Student: The target is Group-specific protein from the Bacillus cereus group: MLYKNLNWTLQRSIRMCVRRTMVTLLNNADYRFLEEGVSIVTDSFVCQVVADMMEERSFQGWSQFDFEIDDVEMKELIQKIEHSMRKRNSTLKQRNYYRRLLIDLRLNEDIPTDYLYMKKRLREMQAVKKELKRKEMEKKPATFTEIQKLKKM

The starting nanobody is: QVQLQESGGGLVQPGGSLRLSCSASGSSLSGNPVGWYRQALGKQRELVANIAGSGSTDYIDSVKGRFTISRDNAKNMVYLQMNSLKPEDTAVYFCNAFVYNWSSPRSLKVYWGQGTQVTVSS

Predicted starting complex, target first:
């Protein structure tokens, strides 16, 4: 039975597993491979999502059904999930934290409307701030130029 | 075409042991999750044990400590070692596999074997 012909509850269960798998992959990479306006859904990414979802325990609930999902349908599902993730609205807490980081690092940029790209930028700014704080705690004599280089990141 | 075949069933006394085998033709089981299910007469088919592509295993509570699922990728085989067998373990045992076909056209599909009978009786 093709995936599109499965009942809604089973389709939803599979979709939620795919979504969780995608979130885990992005988090494990600290969003490093994410670029604004560039889809993350390559053939390699699709294969990795399938491989990882086959490790999920919810997989056991599906395996009793005689179904198939082809590469085209899987890729379309993953692309729809990516689109939904990027269109997600940031929370007030996330926007406030983003603005705080911009102030602390003396950066002048808008908060991205692309939710996944915003998450990447948060991770990058957090890493720079942590490094600046580490150098200050070490009492390292840092030149003004070194500090300005870190802020450009 | 992918085909699964179970073997190793039979009649055994309570407390005895059996080793079930699941062989595959037409595709590799390596990297693909494989499960063992059982269906007693007049009952619904139930999961018994599962082995993920990584080798991680999972069992239902009633068989923990007695049954062991394992994989031999070189032989394209998955096994279910059943020890301390009880009359309530009497059932037809099935293996299944979720196989991702990496060749075009790519697909993820469930395959089932025909089943093998296990009878635990004095």
């Amino acid at each position: 039975m093709l995936y599109k012909n499965l009942n809604w509850t089973l389709q939803r269960s599979i979709r939620m597993c795919v979504r969780r798998t995608m979130v885990t992959l992005l988090n494990n990479a600290d969003y490093r491979f994410l670029e604004e306006g560039v889809s993350i859904v390559t053939d390699s990414f699709v294969c990795q999502v399938v491989a990882d979802m086959m490790e999920e325990r919810s997989f056991q609930g599906w395996s009793q059904f005689d179904f198939e999902i082809d590469d085209v349908e899987m890729k379309e599902l993953i692309q729809k999930i990516e689109h939904s993730m990027r269109k997600r609205n940031s929370t007030l807490k996330q926007r406030n934290y983003y603005r705080r980081l911009l102030i602390d690092l003396r950066l002048n940029e808008d908060i991205p409307t692309d939710y996944l790209y915003m998450k990447k930028r948060l991770r990058e700014m957090q890493a720079v701030k942590k490094e600046l704080k580490r150098k200050e705690m070490e009492k390292k004599p840092a030149t003004f130029t070194e500090i300005q280089k870190l802020k450009k990141m | 075409q992918v085909q699964l075949q179970e073997s190793g069933g039979g009649l055994v006394q309570p407390g005895g042991s059996l080793r079930l085998s699941c062989s595959a033709s037409g595709s590799s089981l390596s990297g693909n999750p494989v499960g063992w299910y059982r269906q007693a007469l007049g009952k619904q088919r139930e999961l018994v044990a599962n082995i993920a592509g990584s080798g991680s295993t999972d069992y239902i509570d009633s068989v923990k400590g007695r049954f062991t699922i394992s994989r031999d990728n070189a032989k394209n085989m998955v096994y279910l070692q059943m020890n301390s067998l009880k009359p309530e373990d009497t059932a037809v045992y099935f293996c299944n596999a979720f196989v991702y076909n990496w060749s075009s056209p790519r697909s993820l599909k469930v395959y089932w074997g025909q089943g093998t009978q296990v009878t635990v009786s004095s």

Tutor: Every structure and every effect on binding discussed here is computed rather than measured.

Student: What happens when the binder's Val110 goes to Arg?

Tutor: Predicted binding is reduced. Val110 rests against the target's Ser63 and Phe67, with a backbone hydrogen bond to Phe67. With arginine, the binder cannot be placed reliably, perhaps because a long, charged side chain fits poorly there. The starting design remains the template, the best design so far, on which each trial builds.

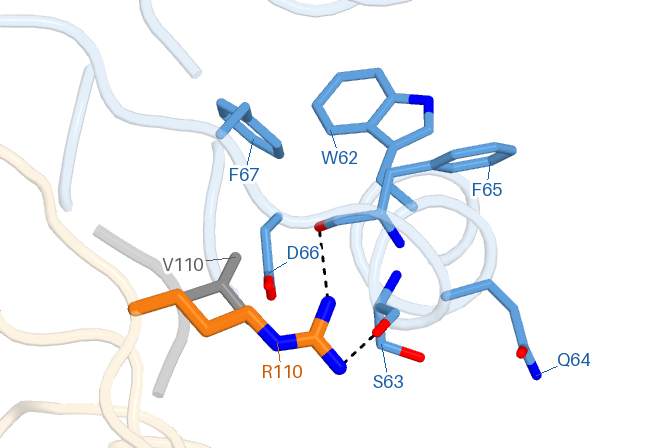
Val110 to Arg near target residues Trp62 to Phe67, with the old side chain gray, the new one orange and the target's residues blue. Throughout, dashed lines are the polar contacts of just the one model drawn; the text follows the consensus of the predictions, so the two can differ.

Student: What about Gly53 to Pro, in CDR2?

Tutor: It ranks better and becomes the template. Glycine only grazes the target's Glu55, whereas proline lies against both Met54 and Glu55. Its ring adds nonpolar surface and may also steady the loop.

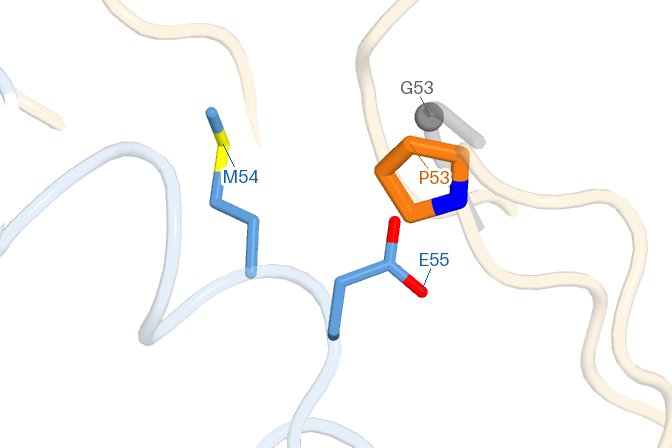
Gly53 to Pro beside the target's Met54 and Glu55.

Student: And next door, Ala52 to Gly?

Tutor: Predicted binding is essentially unchanged, so the template keeps alanine. Its faint contact with the target's Glu55 disappears, and the binder's Tyr37 and Asn50 lose contacts with the target's Gln60, apparently at little cost.

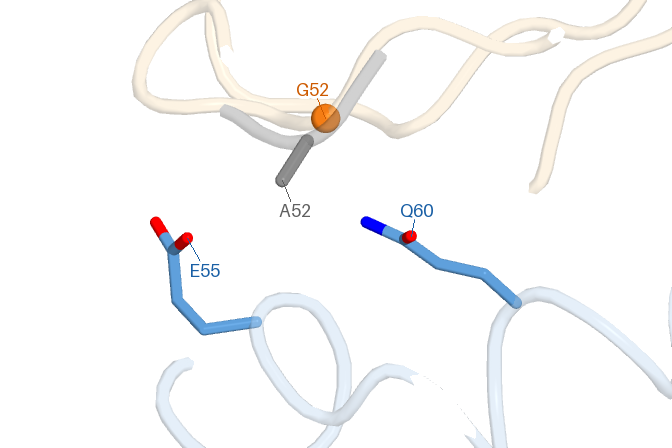
Ala52 to Gly with the target's Glu55 and Gln60.

Student: How does Val110 to Met fare?

Tutor: It is predicted to be harmless but brings no gain, so valine stays. Methionine keeps the backbone bond to the target's Phe67 and touches both Phe67 and Ser63. This suggests that arginine's problem is more its charge than its length.

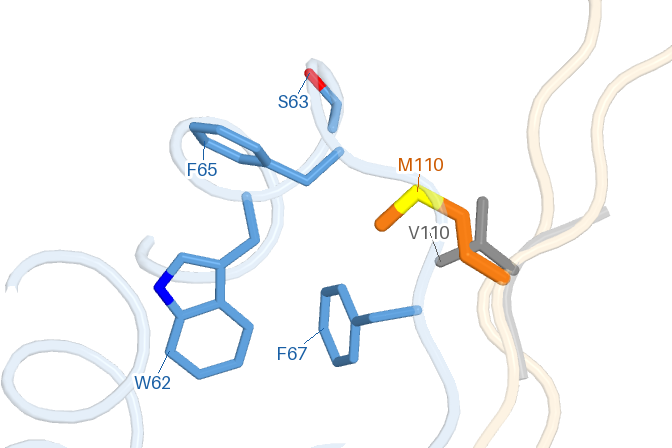
Val110 to Met near the target's Trp62, Ser63 and Phe67.

Student: Suppose Gly31 to Ser comes together with Pro53 to Asp.

Tutor: The pair ranks far worse and is dropped. In the template, Gly31 just brushes the target's Met54, while Pro53 meets Met54 and Glu55. The mutant has no trustworthy binding arrangement. Aspartate might repel Glu55, but this trial cannot separate the mutations.

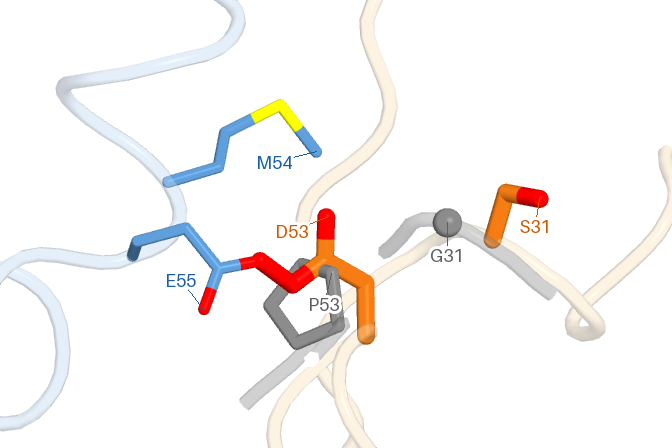
Gly31 to Ser and Pro53 to Asp by the target's Met54 and Glu55.

Student: What of Pro33 to Asp with Asp58 to Glu?

Tutor: Predicted binding is much weaker, and the template stands. Pro33 sits against the target's Met54 and Phe59, and the binder's Asp58 forms a salt bridge with the target's Arg57. The mutant's placement is uncertain. Burying a charge against nonpolar residues could be costly, though the longer glutamate may contribute.

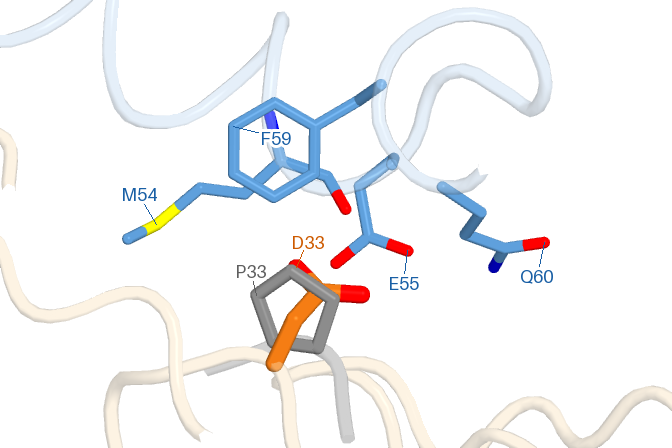
Pro33 to Asp near the target's Met54, Glu55, Phe59 and Gln60.

Student: In CDR3, what does Ser107 to Ala do?

Tutor: It ranks about the same and is not kept. Alanine still touches the target's Asp70 but loses serine's contact and hydrogen bond with Glu68, so that bond seems dispensable.

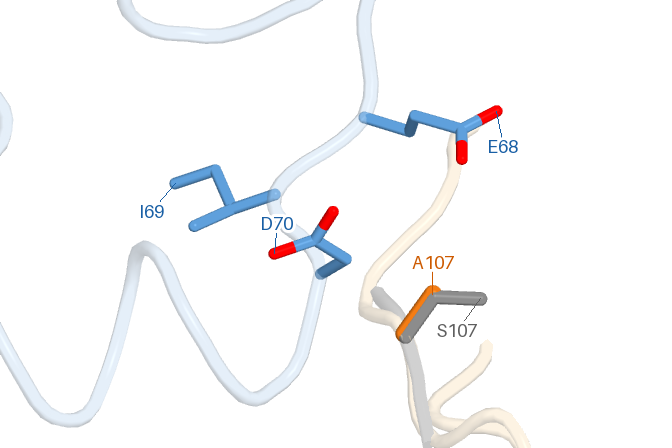
Ser107 to Ala alongside the target's Glu68, Ile69 and Asp70.

Student: And Phe98 to Trp plus Ser107 to Ile?

Tutor: Predicted binding is greatly improved, and both enter the template. Tryptophan retains phenylalanine's contacts with the target's Phe59, Trp62, Ser63 and Phe67, and adds hydrogen bonds to Ser63 and the Phe59 backbone. Its ring NH offers a donor that phenylalanine lacks. Isoleucine lies against the target's Glu68 and Asp70 without serine's hydrogen bond. This trial alone cannot divide the credit.

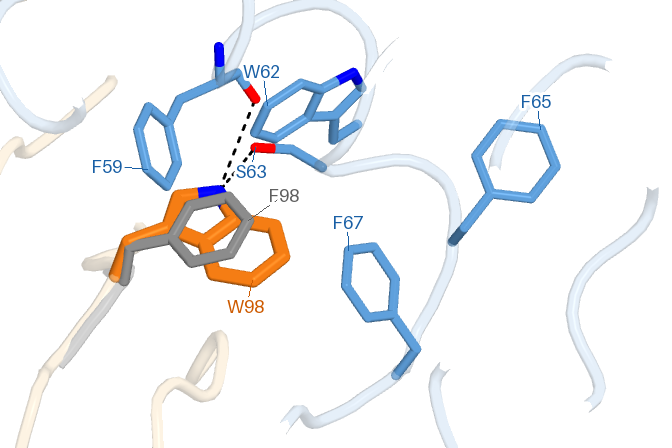
Phe98 to Trp among the target's Phe59, Trp62, Ser63 and Phe67.

Student: What follows from Pro53 to Val with Tyr100 to Trp?

Tutor: The combination is predicted to be harmful, so neither is kept. Valine reaches the target's Glu55 but not Met54. Tryptophan keeps tyrosine's contact with the target's Val50 but trades Met54 for Asp71. Both positions thus let go of Met54, which may explain the decline.

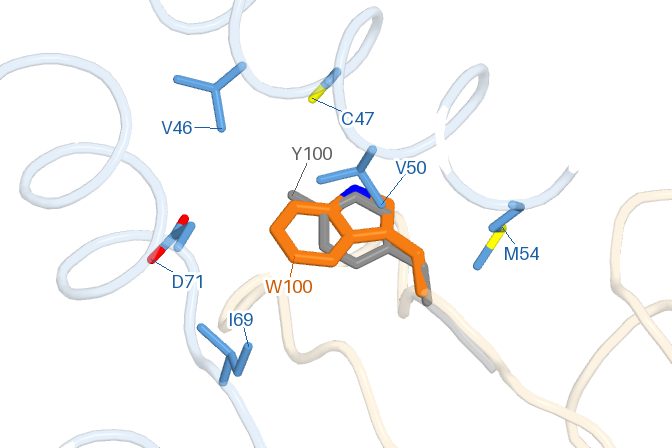
Tyr100 to Trp near the target's Val50, Met54 and Asp71.

Student: How about Ser54 to Thr?

Tutor: That ranks worse, and serine stays. Threonine preserves the hydrogen bonds to the target's Glu55 and adds packing there. Elsewhere, the binder's Asn50 loses contact with the target's Gln60, and Trp98 loses its bond to the target's Phe59 backbone. The extra methyl may shift how the binder sits.

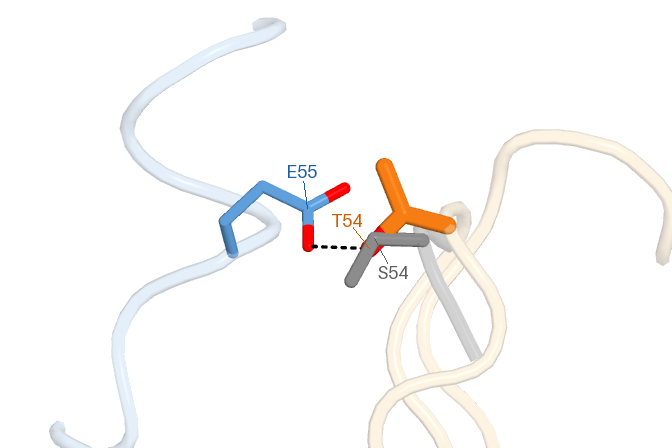
Ser54 to Thr beside the target's Glu55.

Student: What does Lys109 to Arg give?

Tutor: Stronger predicted binding, and a new template. Lysine simply leans on the target's Glu68, while arginine also forms a salt bridge with it. Both are positive, so arginine's reach and broad charged tip probably make the difference.

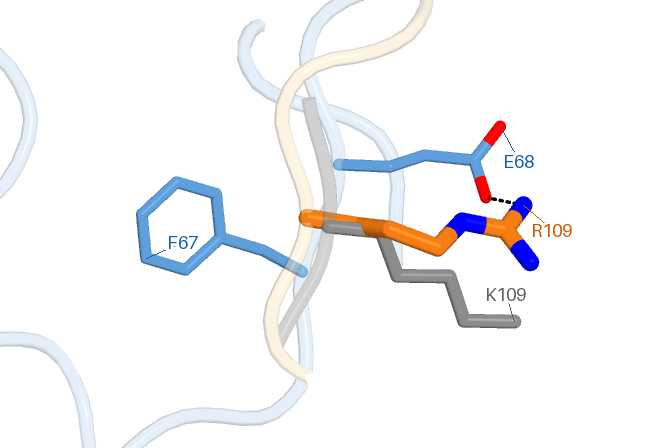
Lys109 to Arg with the target's Phe67 and Glu68.

Student: And Pro105 to Arg combined with Leu108 to Ile?

Tutor: Predicted binding is sharply reduced, so both are discarded. Proline hardly meets the target's Asp71, and arginine gains a salt bridge to Asp70. Isoleucine keeps the backbone bond to the target's Ile69 but swaps leucine's packing against Phe59 and Ile69 for Val50. Either altered packing or the loss of proline's stiffness could outweigh the new bridge.

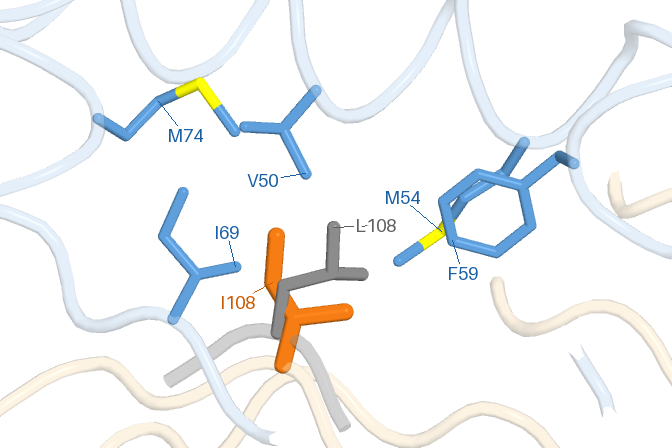
Leu108 to Ile among the target's Val50, Phe59, Ile69 and Met74.

Student: What about Pro53 to Asn with Trp98 to Phe?

Tutor: This ranks far worse, leaving the template as it is. No dependable complex emerges, so the new contacts are unknown. The mutations remove both the proline ring beside the target's Met54 and tryptophan's hydrogen-bond donor near Phe59 and Ser63, and either could matter.

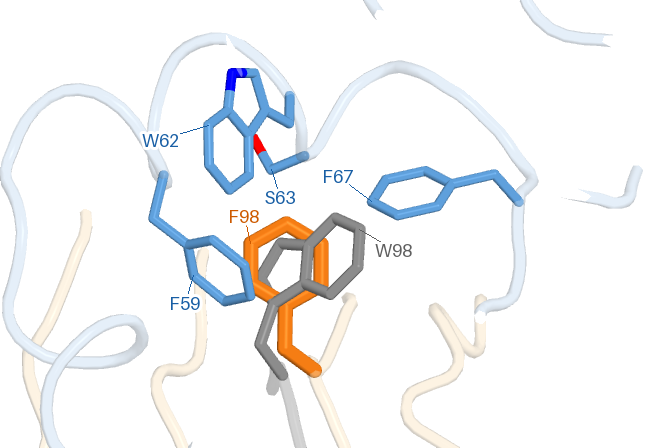
Trp98 to Phe by the target's Phe59, Trp62, Ser63 and Phe67.

Student: How does Val99 to Ser turn out?

Tutor: It is predicted to be helpful and joins the template. Either residue only skims the target's Met54. The binder's neighboring Tyr100 gains packing against the target's Val46 and Asp71, but hydrogen bonds to Asp71 and Gln60 are lost. The contacts do not clearly explain the gain.

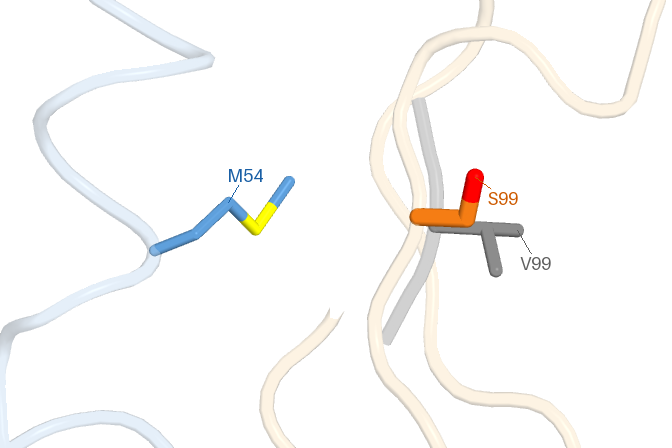
Val99 to Ser near the target's Met54.

Student: What happens with Ile107 to Met and Leu108 to Lys?

Tutor: Predicted binding is far weaker, and neither carries forward. Methionine touches the target's Glu68 and Asp70 as isoleucine does. Lysine holds the backbone bond but leaves leucine's nonpolar partners on the target, Phe59, Ile69 and Met74, for Met54. A charge in that greasy patch is the likelier cause, though it is not tested alone.

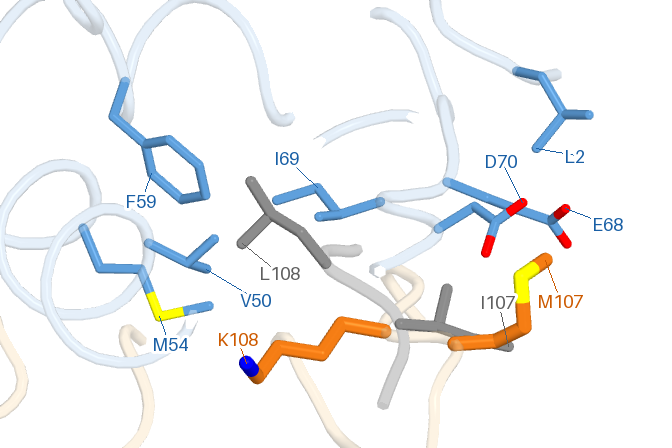
Ile107 to Met and Leu108 to Lys with the target's Met54, Phe59, Glu68, Ile69 and Asp70.

Student: And Trp98 to Phe by itself?

Tutor: It ranks far worse, so tryptophan stays. Phenylalanine touches the same target residues but lacks the hydrogen bonds to Ser63 and the Phe59 backbone. This isolates position 98 and suggests that tryptophan supplies much of the gain seen when it arrives with Ile107.

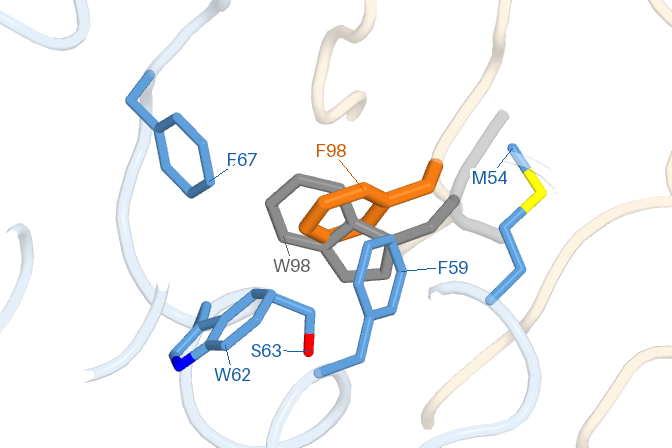
Trp98 to Phe amid the target's Met54, Phe59, Trp62, Ser63 and Phe67.

Student: What does Arg109 to Asp do?

Tutor: It is predicted to be very harmful, and arginine remains. Aspartate puts a negative charge where arginine pairs with the target's Glu68. Repulsion is plausible, although the mutant's position on the target is too uncertain to show it.

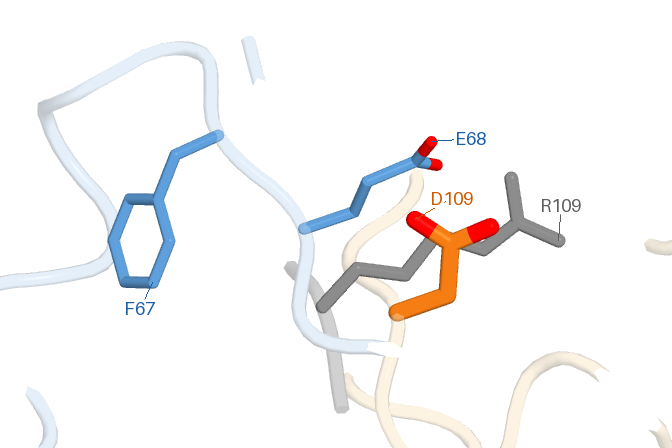
Arg109 to Asp beside the target's Phe67 and Glu68.

Student: Which design is best overall?

Tutor: The one carrying Gly53 to Pro, Phe98 to Trp, Val99 to Ser, Ser107 to Ile and Lys109 to Arg. It ranks far better than the start, and its interface is predicted with confidence. Its sequence is: QVQLQESGGGLVQPGGSLRLSCSASGSSLSGNPVGWYRQALGKQRELVANIAPSGSTDYIDSVKGRFTISRDNAKNMVYLQMNSLKPEDTAVYFCNAWSYNWSSPRILRVYWGQGTQVTVSS

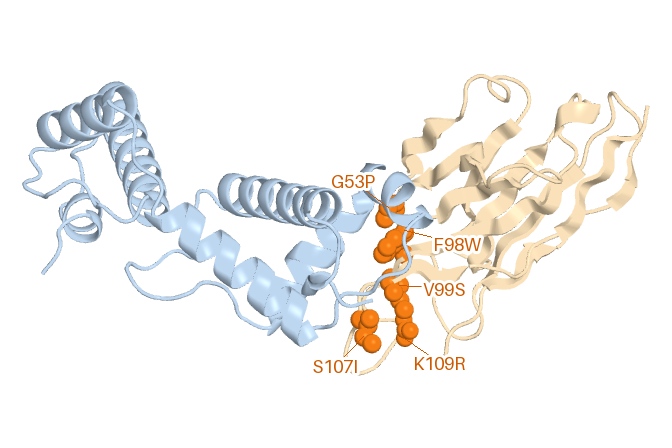
The final complex, with the target pale blue, the binder pale orange and the side chains that differ from the start as orange spheres.

Student: So what does this target want from a binder?

Tutor: The predictions favor tryptophan at binder position 98, combining aromatic packing against the target's Phe59, Trp62 and Phe67 with hydrogen bonding. They also favor proline at 53 against the target's Met54, arginine at 109 opposite its Glu68 and, for unclear reasons, serine at 99.

The best design keeps the binder's Pro33, Tyr100 and Leu108 on nonpolar surface, and its Ser54 and Asp58 paired with the target's Glu55 and Arg57. Binder position 107 appears tolerant, and 110 accepts valine or methionine.

The predictions argue against arginine at 110, aspartate at 109, threonine at 54 and phenylalanine at 98. Less certainly, because those mutations come in pairs, they also disfavor aspartate at 33 or 53 and lysine at 108.